# Side-Chain Substitutions in a Minibinder for a DUF1844 Protein

The target is a bacterial DUF1844 domain-containing protein. Its binding site combines helical surfaces, bearing both nonpolar and charged side chains, with a proline-containing loop.

Target sequence: MPRSLDFATFVLSLATSAQVHLGAIPSPATEEIEKNLPLAGQTIDILGILQEKTKGNLSQQEERLLTSVLYDLRMMFVDAKE

The starting design is a 64-residue minibinder, two helices joined by a loop.

Starting binder sequence: MSKSERMKLKLRRFFRLMVRYVLIFFADDDNEDGGETEEEIRRRMESYLSMVREQYLVLLRLAA

In silico complex, binder last:
């Protein structure tokens, strides 16, 4: 299996989790909107750590995905605060 | 707009965003480490889109 498929799925899963915590979608566990900005920030920070730790080791596709996801989530986080 | 309608709007936005991420991932066929054919790339993209669609459908049932 290509490494890019597994990594991309992981990034998308974290993006989904961040969106749950931002209140953009309901929690699958409780079926309700459960905004938790500290946890959203934590999840976004995890993606940032991944970007740093994988620097120079990602395919062009993986880098585009991670960069786009991080940009969007950080903007959503700012918007969610105000 | 009712709570259910607001939730479905949010889920539609989520689905559209996740599809956009898949399309961004496959925007260039220069994934040179893999050496994939065009058909292999298309099949991978369809697999990712199927996964996103299934996730969306699960969430949509929760909103119903």
């Amino acid at each position: 299996m290509p490494r890019s498929l597994d990594f991309a799925t992981f990034v998308l899963s974290l993006a989904t989790s961040a969106q749950v915590h931002l209140g953009a979608i309901p929690s699958p566990a409780t079926e309700e909107i459960e905004k938790n900005l500290p946890l959203a920030g934590q999840t976004i920070d995890i993606l940032g750590i991944l970007q740093e730790k994988t620097k120079g080791n990602l395919s062009q596709q993986e880098e585009r995905l991670l960069t786009s996801v991080l940009y969007d989530l950080r903007m959503m986080f700012v918007d969610a605060k105000e | 707009m009712s709570k259910s309608e607001r939730m479905k709007l949010k889920l539609r936005r989520f689905f559209r965003l996740m599809v956009r991420y898949v399309l961004i991932f496959f925007a260039d066929d220069d994934n040179e480490d893999g050496g994939e054919t065009e058909e292999e790339i298309r099949r991978r993209m369809e697999s990712y889109l199927s996964m996103v669609r299934e996730q969306y459908l699960v969430l949509l049932r929760l909103a119903a």

The binder's first helix runs from target loop residues Ile25 and Pro26, past target Thr16 and Leu12, to target Gln61 and Arg64.

None of these binders has been made or assayed; structures and outcomes alike are computed. Each candidate is compared with the parent, the best design so far.

## N31Y

Problem: Which way does predicted affinity move with N31Y?

Solution: Nowhere much; it stays about level. Binder loop residue Asn31 rests against target Gln61. The tyrosine variant cannot be placed reliably, so contacts do not explain the tie. The starting design remains the parent.

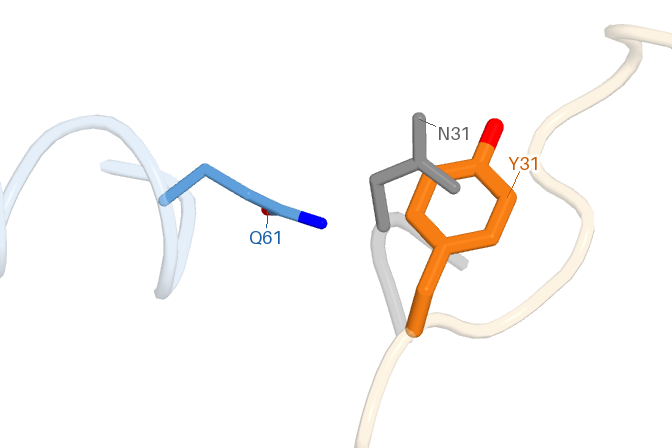
N31Y beside target Gln61, with the old side chain gray, the new one orange and the target blue. The close-ups each come from a single predicted structure, whose polar contacts are dashed; the text goes by what most predictions agree on, which may be fewer bonds.

## F25A

Problem: Does F25A improve modelled recognition of the target?

Solution: Yes, greatly. In the binder's first helix, Phe25 contacts target Ser4, Ala8, Gln61, Glu62 and Leu65, with a backbone hydrogen bond to Arg64. Alanine keeps only Gln61 and Leu65.

Elsewhere, binder Ile24, Phe26 and Tyr48 gain contact with target Ser68, Gln61 and Asp6, respectively. Binder Lys10 loses its hydrogen bond to the target's Gly23 backbone, and binder Tyr21 leaves target Leu12 and Leu65. Such widespread change suggests that removing the ring lets the binder settle differently: a side chain can touch a lot of surface and still be too large. F25A is carried forward.

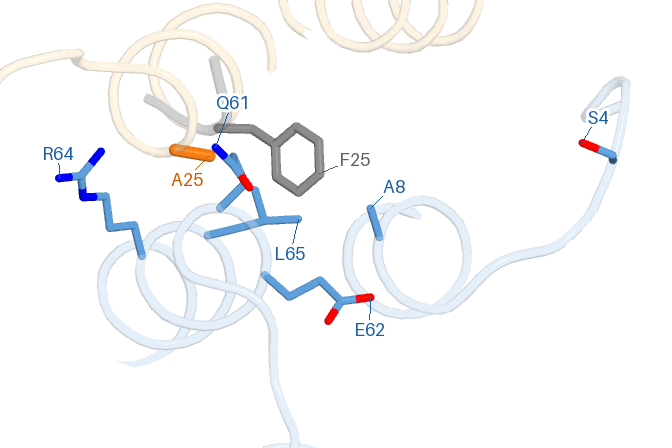
F25A among target Ser4, Ala8, Gln61, Glu62, Arg64 and Leu65.

## N31D

Problem: Is N31D predicted to be a gain-of-affinity substitution?

Solution: No, it reduces computed affinity. In this parent, neither asparagine nor aspartate at binder position 31 keeps a lasting contact with the target. The added negative charge might disturb the binder's loop, but the contacts offer no explanation.

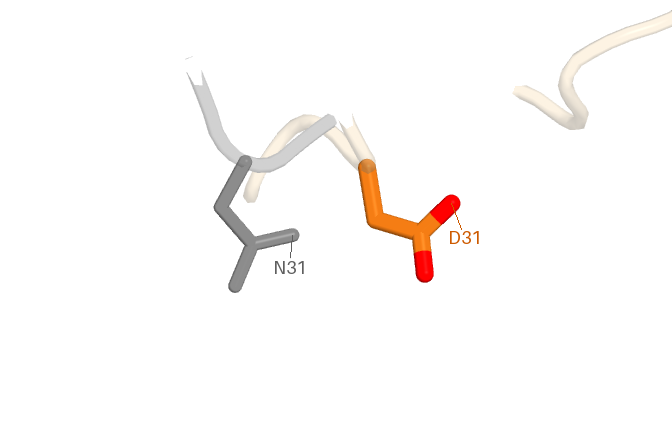
N31D, with no target residue near enough to draw.

## L11F

Problem: Relative to the parent, is the L11F candidate a tighter or a looser binder?

Solution: Much looser, by prediction. Leu11, in the binder's first helix, lies against target Ile25, a pairing of aliphatic side chains. With phenylalanine, no dependable binding arrangement emerges. A broad, rigid ring may not fit beside the target's loop.

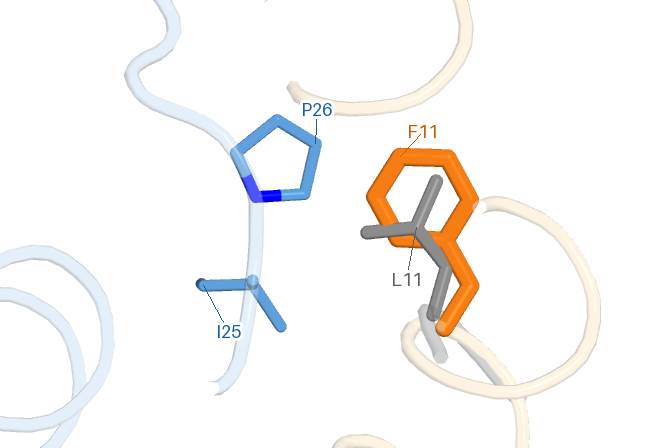
L11F beside target Ile25 and Pro26.

## D29Y

Problem: Should D29Y go into an affinity-maturation round?

Solution: No; it is predicted to undermine binding. Binder loop residue Asp29 grazes target Arg64, while tyrosine brushes Gln60, Gln61 and Arg64 without settling on any. Those glancing contacts may not repay the loss of a negative charge near arginine.

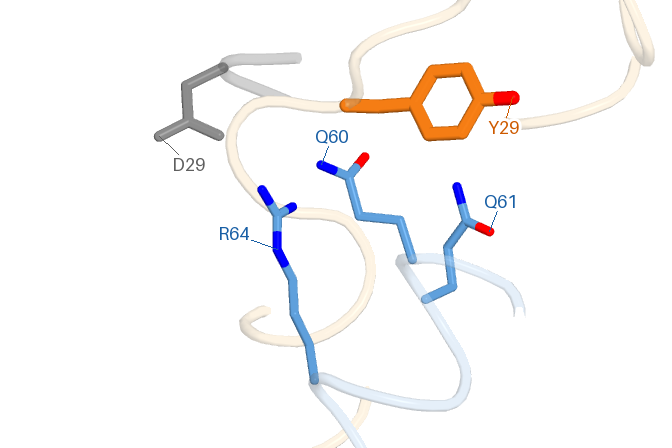
D29Y near target Gln60, Gln61 and Arg64, with the old binder laid onto the new pose.

## E32R

Problem: With E32R, is modelled binding tightened or loosened?

Solution: Loosened, and by a lot. Binder loop residue Glu32 only skims target Gln60 and Gln61, and arginine holds no stable contact. So small a contact change hardly explains the loss. Reversing a charge may alter the shape of this acidic loop or its attraction to target Arg64.

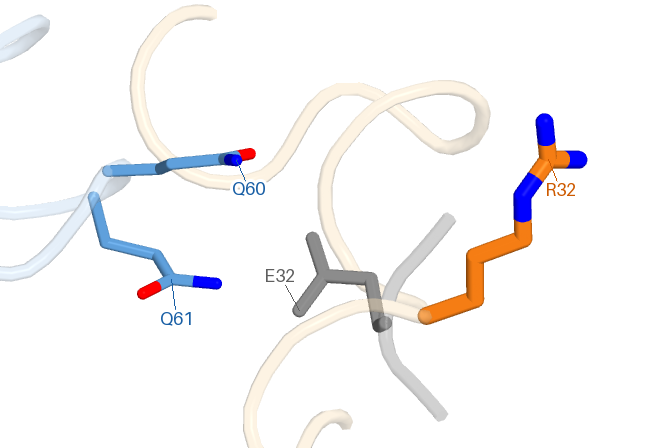
E32R near target Gln60 and Gln61.

## L11M

Problem: In which direction does computed affinity move with L11M?

Solution: Sharply downward. Binder Leu11 meets target Ile25, whereas the methionine candidate has no trustworthy placement. Methionine is also nonpolar, but longer and more flexible, which suggests that hydrophobicity alone is not enough here.

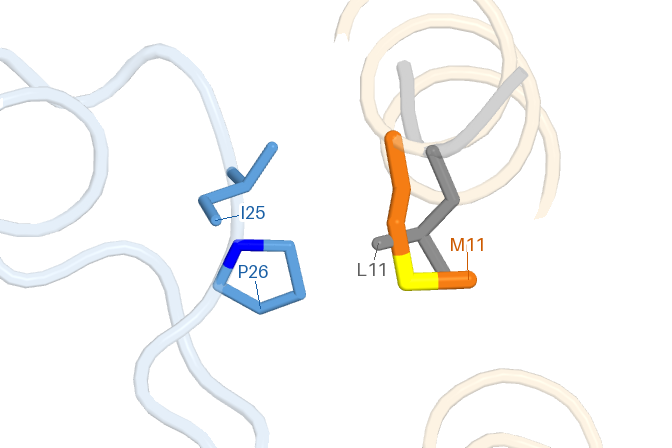
L11M laid onto the parent's pose, beside target Ile25 and Pro26.

## E54R

Problem: Does E54R confer better recognition of the target?

Solution: No, predicted recognition worsens greatly. Glu54, in the binder's second helix, forms a salt bridge with target Arg3. The substitution would set one positive charge against another, a likely reason why the candidate finds no convincing fit.

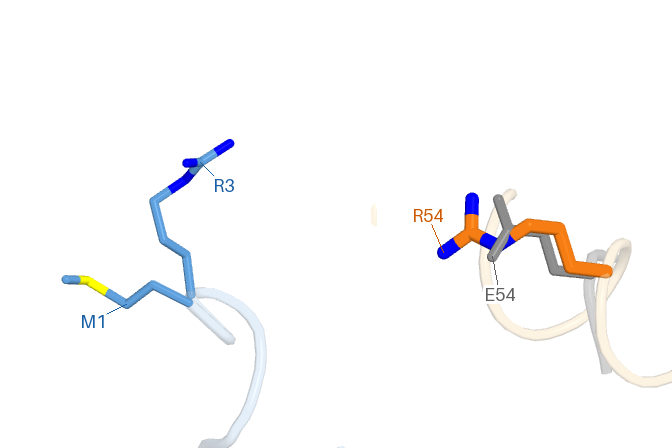
E54R beside target Met1 and Arg3.

## L62I

Problem: Is L62I a gain-of-affinity substitution?

Solution: Yes, predicted affinity improves. Near the end of the binder's second helix, Leu62 contacts target Pro28 and Glu31. Isoleucine keeps Glu31 and trades Pro28 for Pro26. The two side chains are equal in size, but isoleucine branches closer to the backbone, a shape that may sit better against this loop. The parent becomes F25A+L62I.

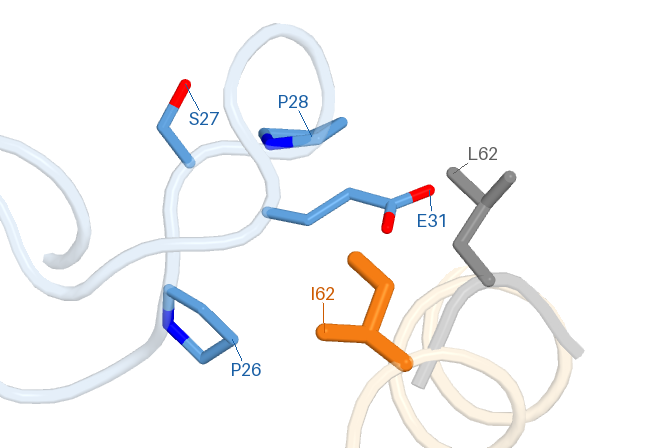
L62I against target Pro26, Ser27, Pro28 and Glu31.

## N31D on F25A+L62I

Problem: Against this parent, is the N31D candidate tighter or looser?

Solution: Neither; modelled affinity roughly matches. Binder Asn31 now lightly touches target Gln60, and aspartate has no persistent partner. A substitution that was unfavorable earlier is neutral here, so its effect appears to depend on the background. It is not kept.

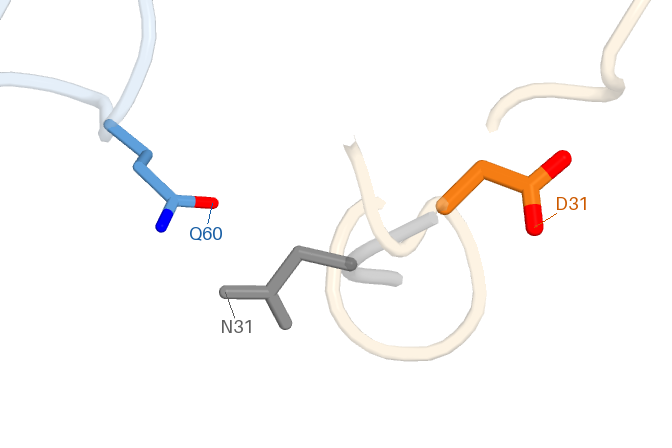
N31D near target Gln60.

## D29Y on F25A+L62I

Problem: Does D29Y belong in affinity maturation of this parent?

Solution: No; it badly undermines predicted binding. Binder Asp29 grazes target Gln60 and Arg64, while tyrosine finds no lasting contact. Binder Tyr21 gains target Leu12, but binder Met18, Val22 and Ile24 lose target Ala15, Leu12 and Ser68, respectively. A loop substitution thus seems able to unsettle the adjoining helix.

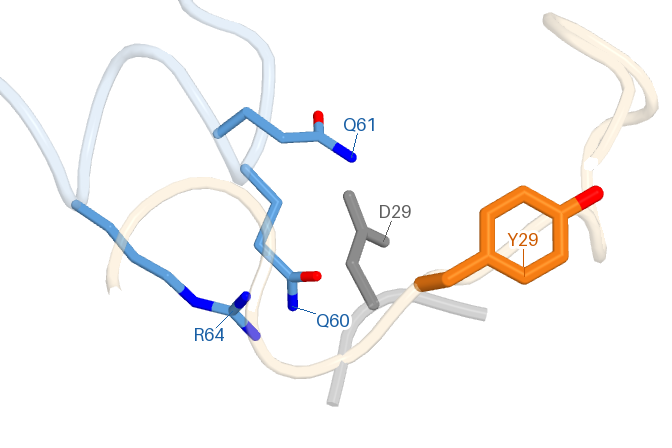
D29Y near target Gln60, Gln61 and Arg64.

## L11V

Problem: With L11V, is binding tightened or loosened?

Solution: Tightened, by the look of the prediction. Binder Leu11 rests on target Ile25; the shorter valine only just reaches Ile25 and Pro26. Meanwhile, binder Leu59 gains contact with target Pro26. Less bulk may let the second helix approach the target's loop, which would also fit the poor showing of phenylalanine and methionine. L11V joins the parent.

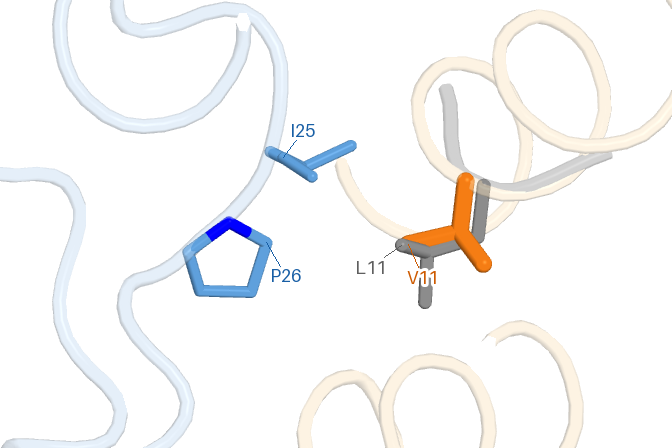
L11V beside target Ile25 and Pro26.

## I62R

Problem: Where does predicted affinity go with I62R?

Solution: Steeply downward. Binder Ile62 lies against target Pro26 and Glu31, and the arginine candidate's position on the target is uncertain. Arginine could in principle pair with that glutamate, but compact nonpolar packing appears to matter more.

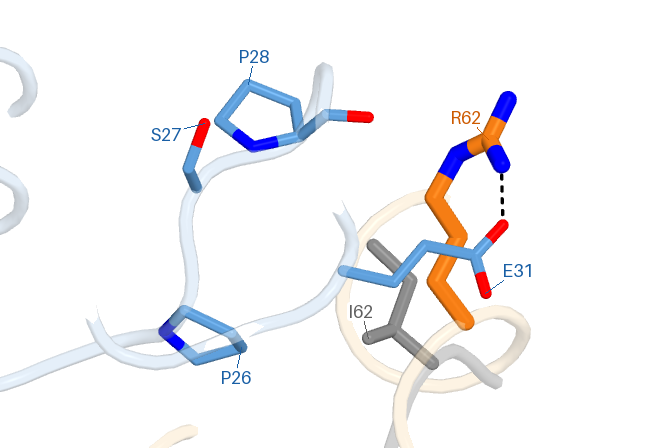
I62R near target Pro26, Ser27, Pro28 and Glu31.

## K10R

Problem: Does K10R improve recognition of the target?

Solution: No, modelled recognition is far worse. Lys10, in the binder's first helix, skims target Gly23, Ala24 and Ile25; arginine yields no reliable complex. Charge is preserved, so the broader guanidinium group may be responsible, though such faint contacts leave the cause unclear.

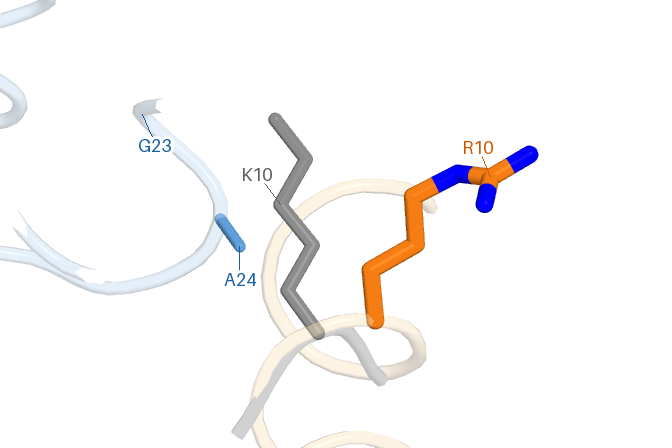
K10R laid onto the parent's pose, near target Gly23 and Ala24.

## F14Q

Problem: Does F14Q bring a gain in affinity?

Solution: No, it greatly reduces expected affinity. Phe14, midway along the binder's first helix, spans target Thr16, Gln19 and Ile25. Glutamine contacts only target Ala24 and Ile25. The salt bridge from binder Arg20 to target Asp72 also disappears, as does the backbone hydrogen bond from binder Ser47 to target Arg3. The ring probably anchors the binder across the target's helix and loop in a way a flexible amide cannot.

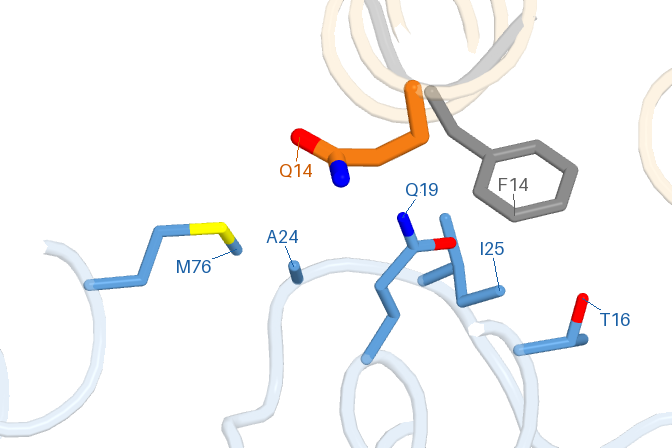
F14Q among target Thr16, Gln19, Ala24, Ile25 and Met76.

## M7F

Problem: Is the M7F candidate a tighter or a looser binder than the parent?

Solution: Far looser, as computed. Met7, early in the binder's first helix, nestles against target Pro26 and Ile33. The phenylalanine candidate does not settle into a credible position. Methionine can bend to follow this nonpolar surface, as a stiff ring presumably cannot.

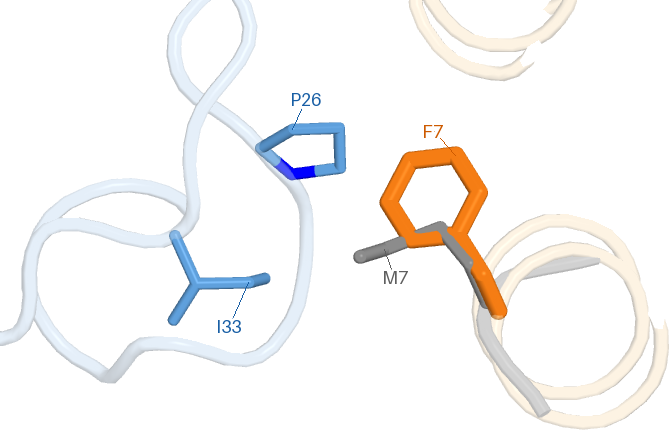
M7F laid onto the parent's pose, beside target Pro26 and Ile33.

## R44M

Problem: Should R44M be taken into affinity maturation?

Solution: No; it is predicted to weaken binding severely. Arg44, in the binder's second helix, has only a marginal contact with target Gln61, and methionine sustains none. Binder Met18 also loses target Ala15, while target Arg64 loses both a backbone hydrogen bond from binder Ala25 and a salt bridge with binder Asp28. Arg44 may support the interface indirectly, perhaps by steadying the binder's acidic loop.

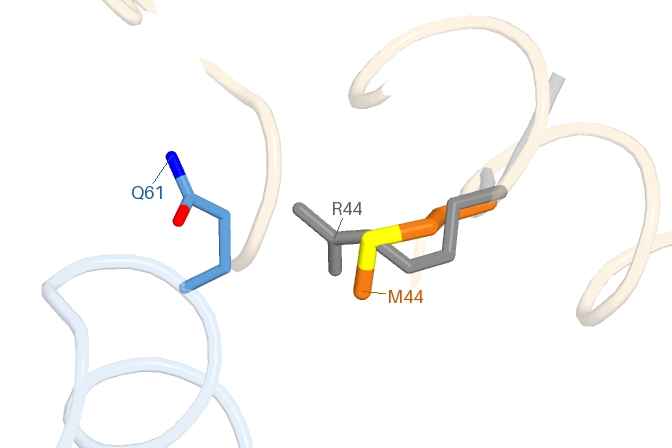
R44M near target Gln61.

## R44T

Problem: Does R44T tighten or loosen modelled binding?

Solution: It loosens it greatly. Threonine likewise gives up the light touch on target Gln61. Binder Met18 and Val22 lose target Ala15 and Leu12, respectively, and binder Ser47 loses its backbone hydrogen bond to target Arg3. With both a long nonpolar and a short polar replacement faring poorly, arginine's charge may be what counts.

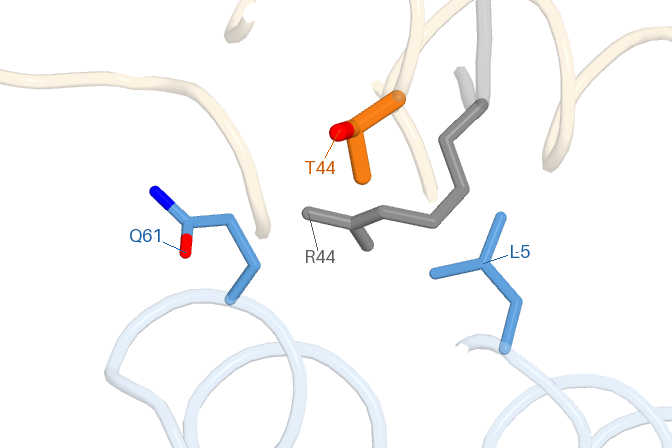
R44T near target Leu5 and Gln61.

## M18Y

Problem: Which way does expected affinity move with M18Y?

Solution: Far downward. Met18, in the binder's first helix, fits against target Leu12 and Ala15, and no well-defined complex is predicted with tyrosine. This nonpolar patch probably lacks room for a ring or a partner for its hydroxyl.

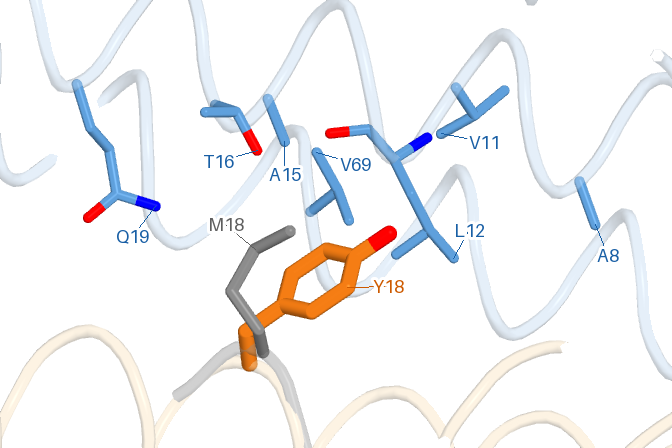
M18Y laid onto the parent's pose, among target residues including Leu12, Ala15, Thr16 and Val69.

## What the target wants from a binder

The best design overall is L11V+F25A+L62I. It is predicted to bind far better than the start, and its interface is modelled with confidence.

Final binder sequence: MSKSERMKLKVRRFFRLMVRYVLIAFADDDNEDGGETEEEIRRRMESYLSMVREQYLVLLRIAA

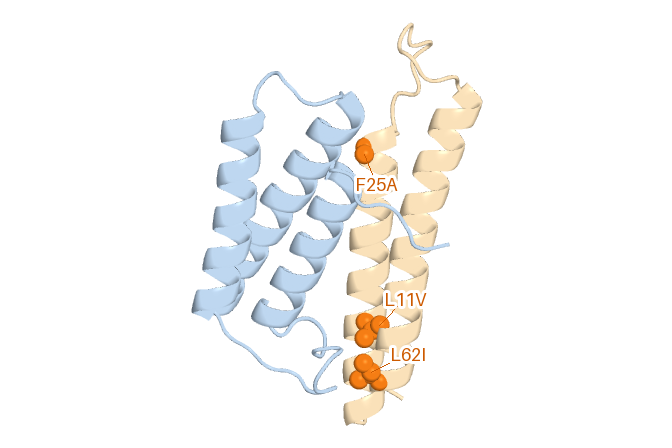
The final complex, with the target pale blue, the binder pale orange and the L11V+F25A+L62I side chains as orange spheres.

The predictions favor a nonpolar face along the binder's first helix: flexible Met7 against target Pro26 and Ile33, aromatic Phe14 across target Thr16, Gln19 and Ile25, and Met18 on target Leu12 and Ala15. Smaller side chains are preferred at binder positions 11 and 25, valine and alanine respectively. On the second helix, branched Ile62 joins Leu59 against the target's loop.

Around this face, the favored design pairs opposite charges: binder Glu54 with target Arg3, binder Arg20 with target Asp72, and binder Asp28 with target Arg64. Binder Tyr21, Tyr48 and Gln55 hydrogen-bond to target Asp72, Asp6 and Thr16, respectively, and binder Met51 adds packing around target Thr9 and Leu12. Of these binder positions, only Glu54 is probed by substitution.

The predictions argue against aromatic rings at binder positions 7, 11, 18, 25 and 29, methionine at 11, glutamine at 14, and arginine at 10, 32, 54 or 62. They also favor keeping binder Lys10, Asp29, Glu32 and Arg44, charged residues that scarcely meet the target yet appear to support the modelled interface.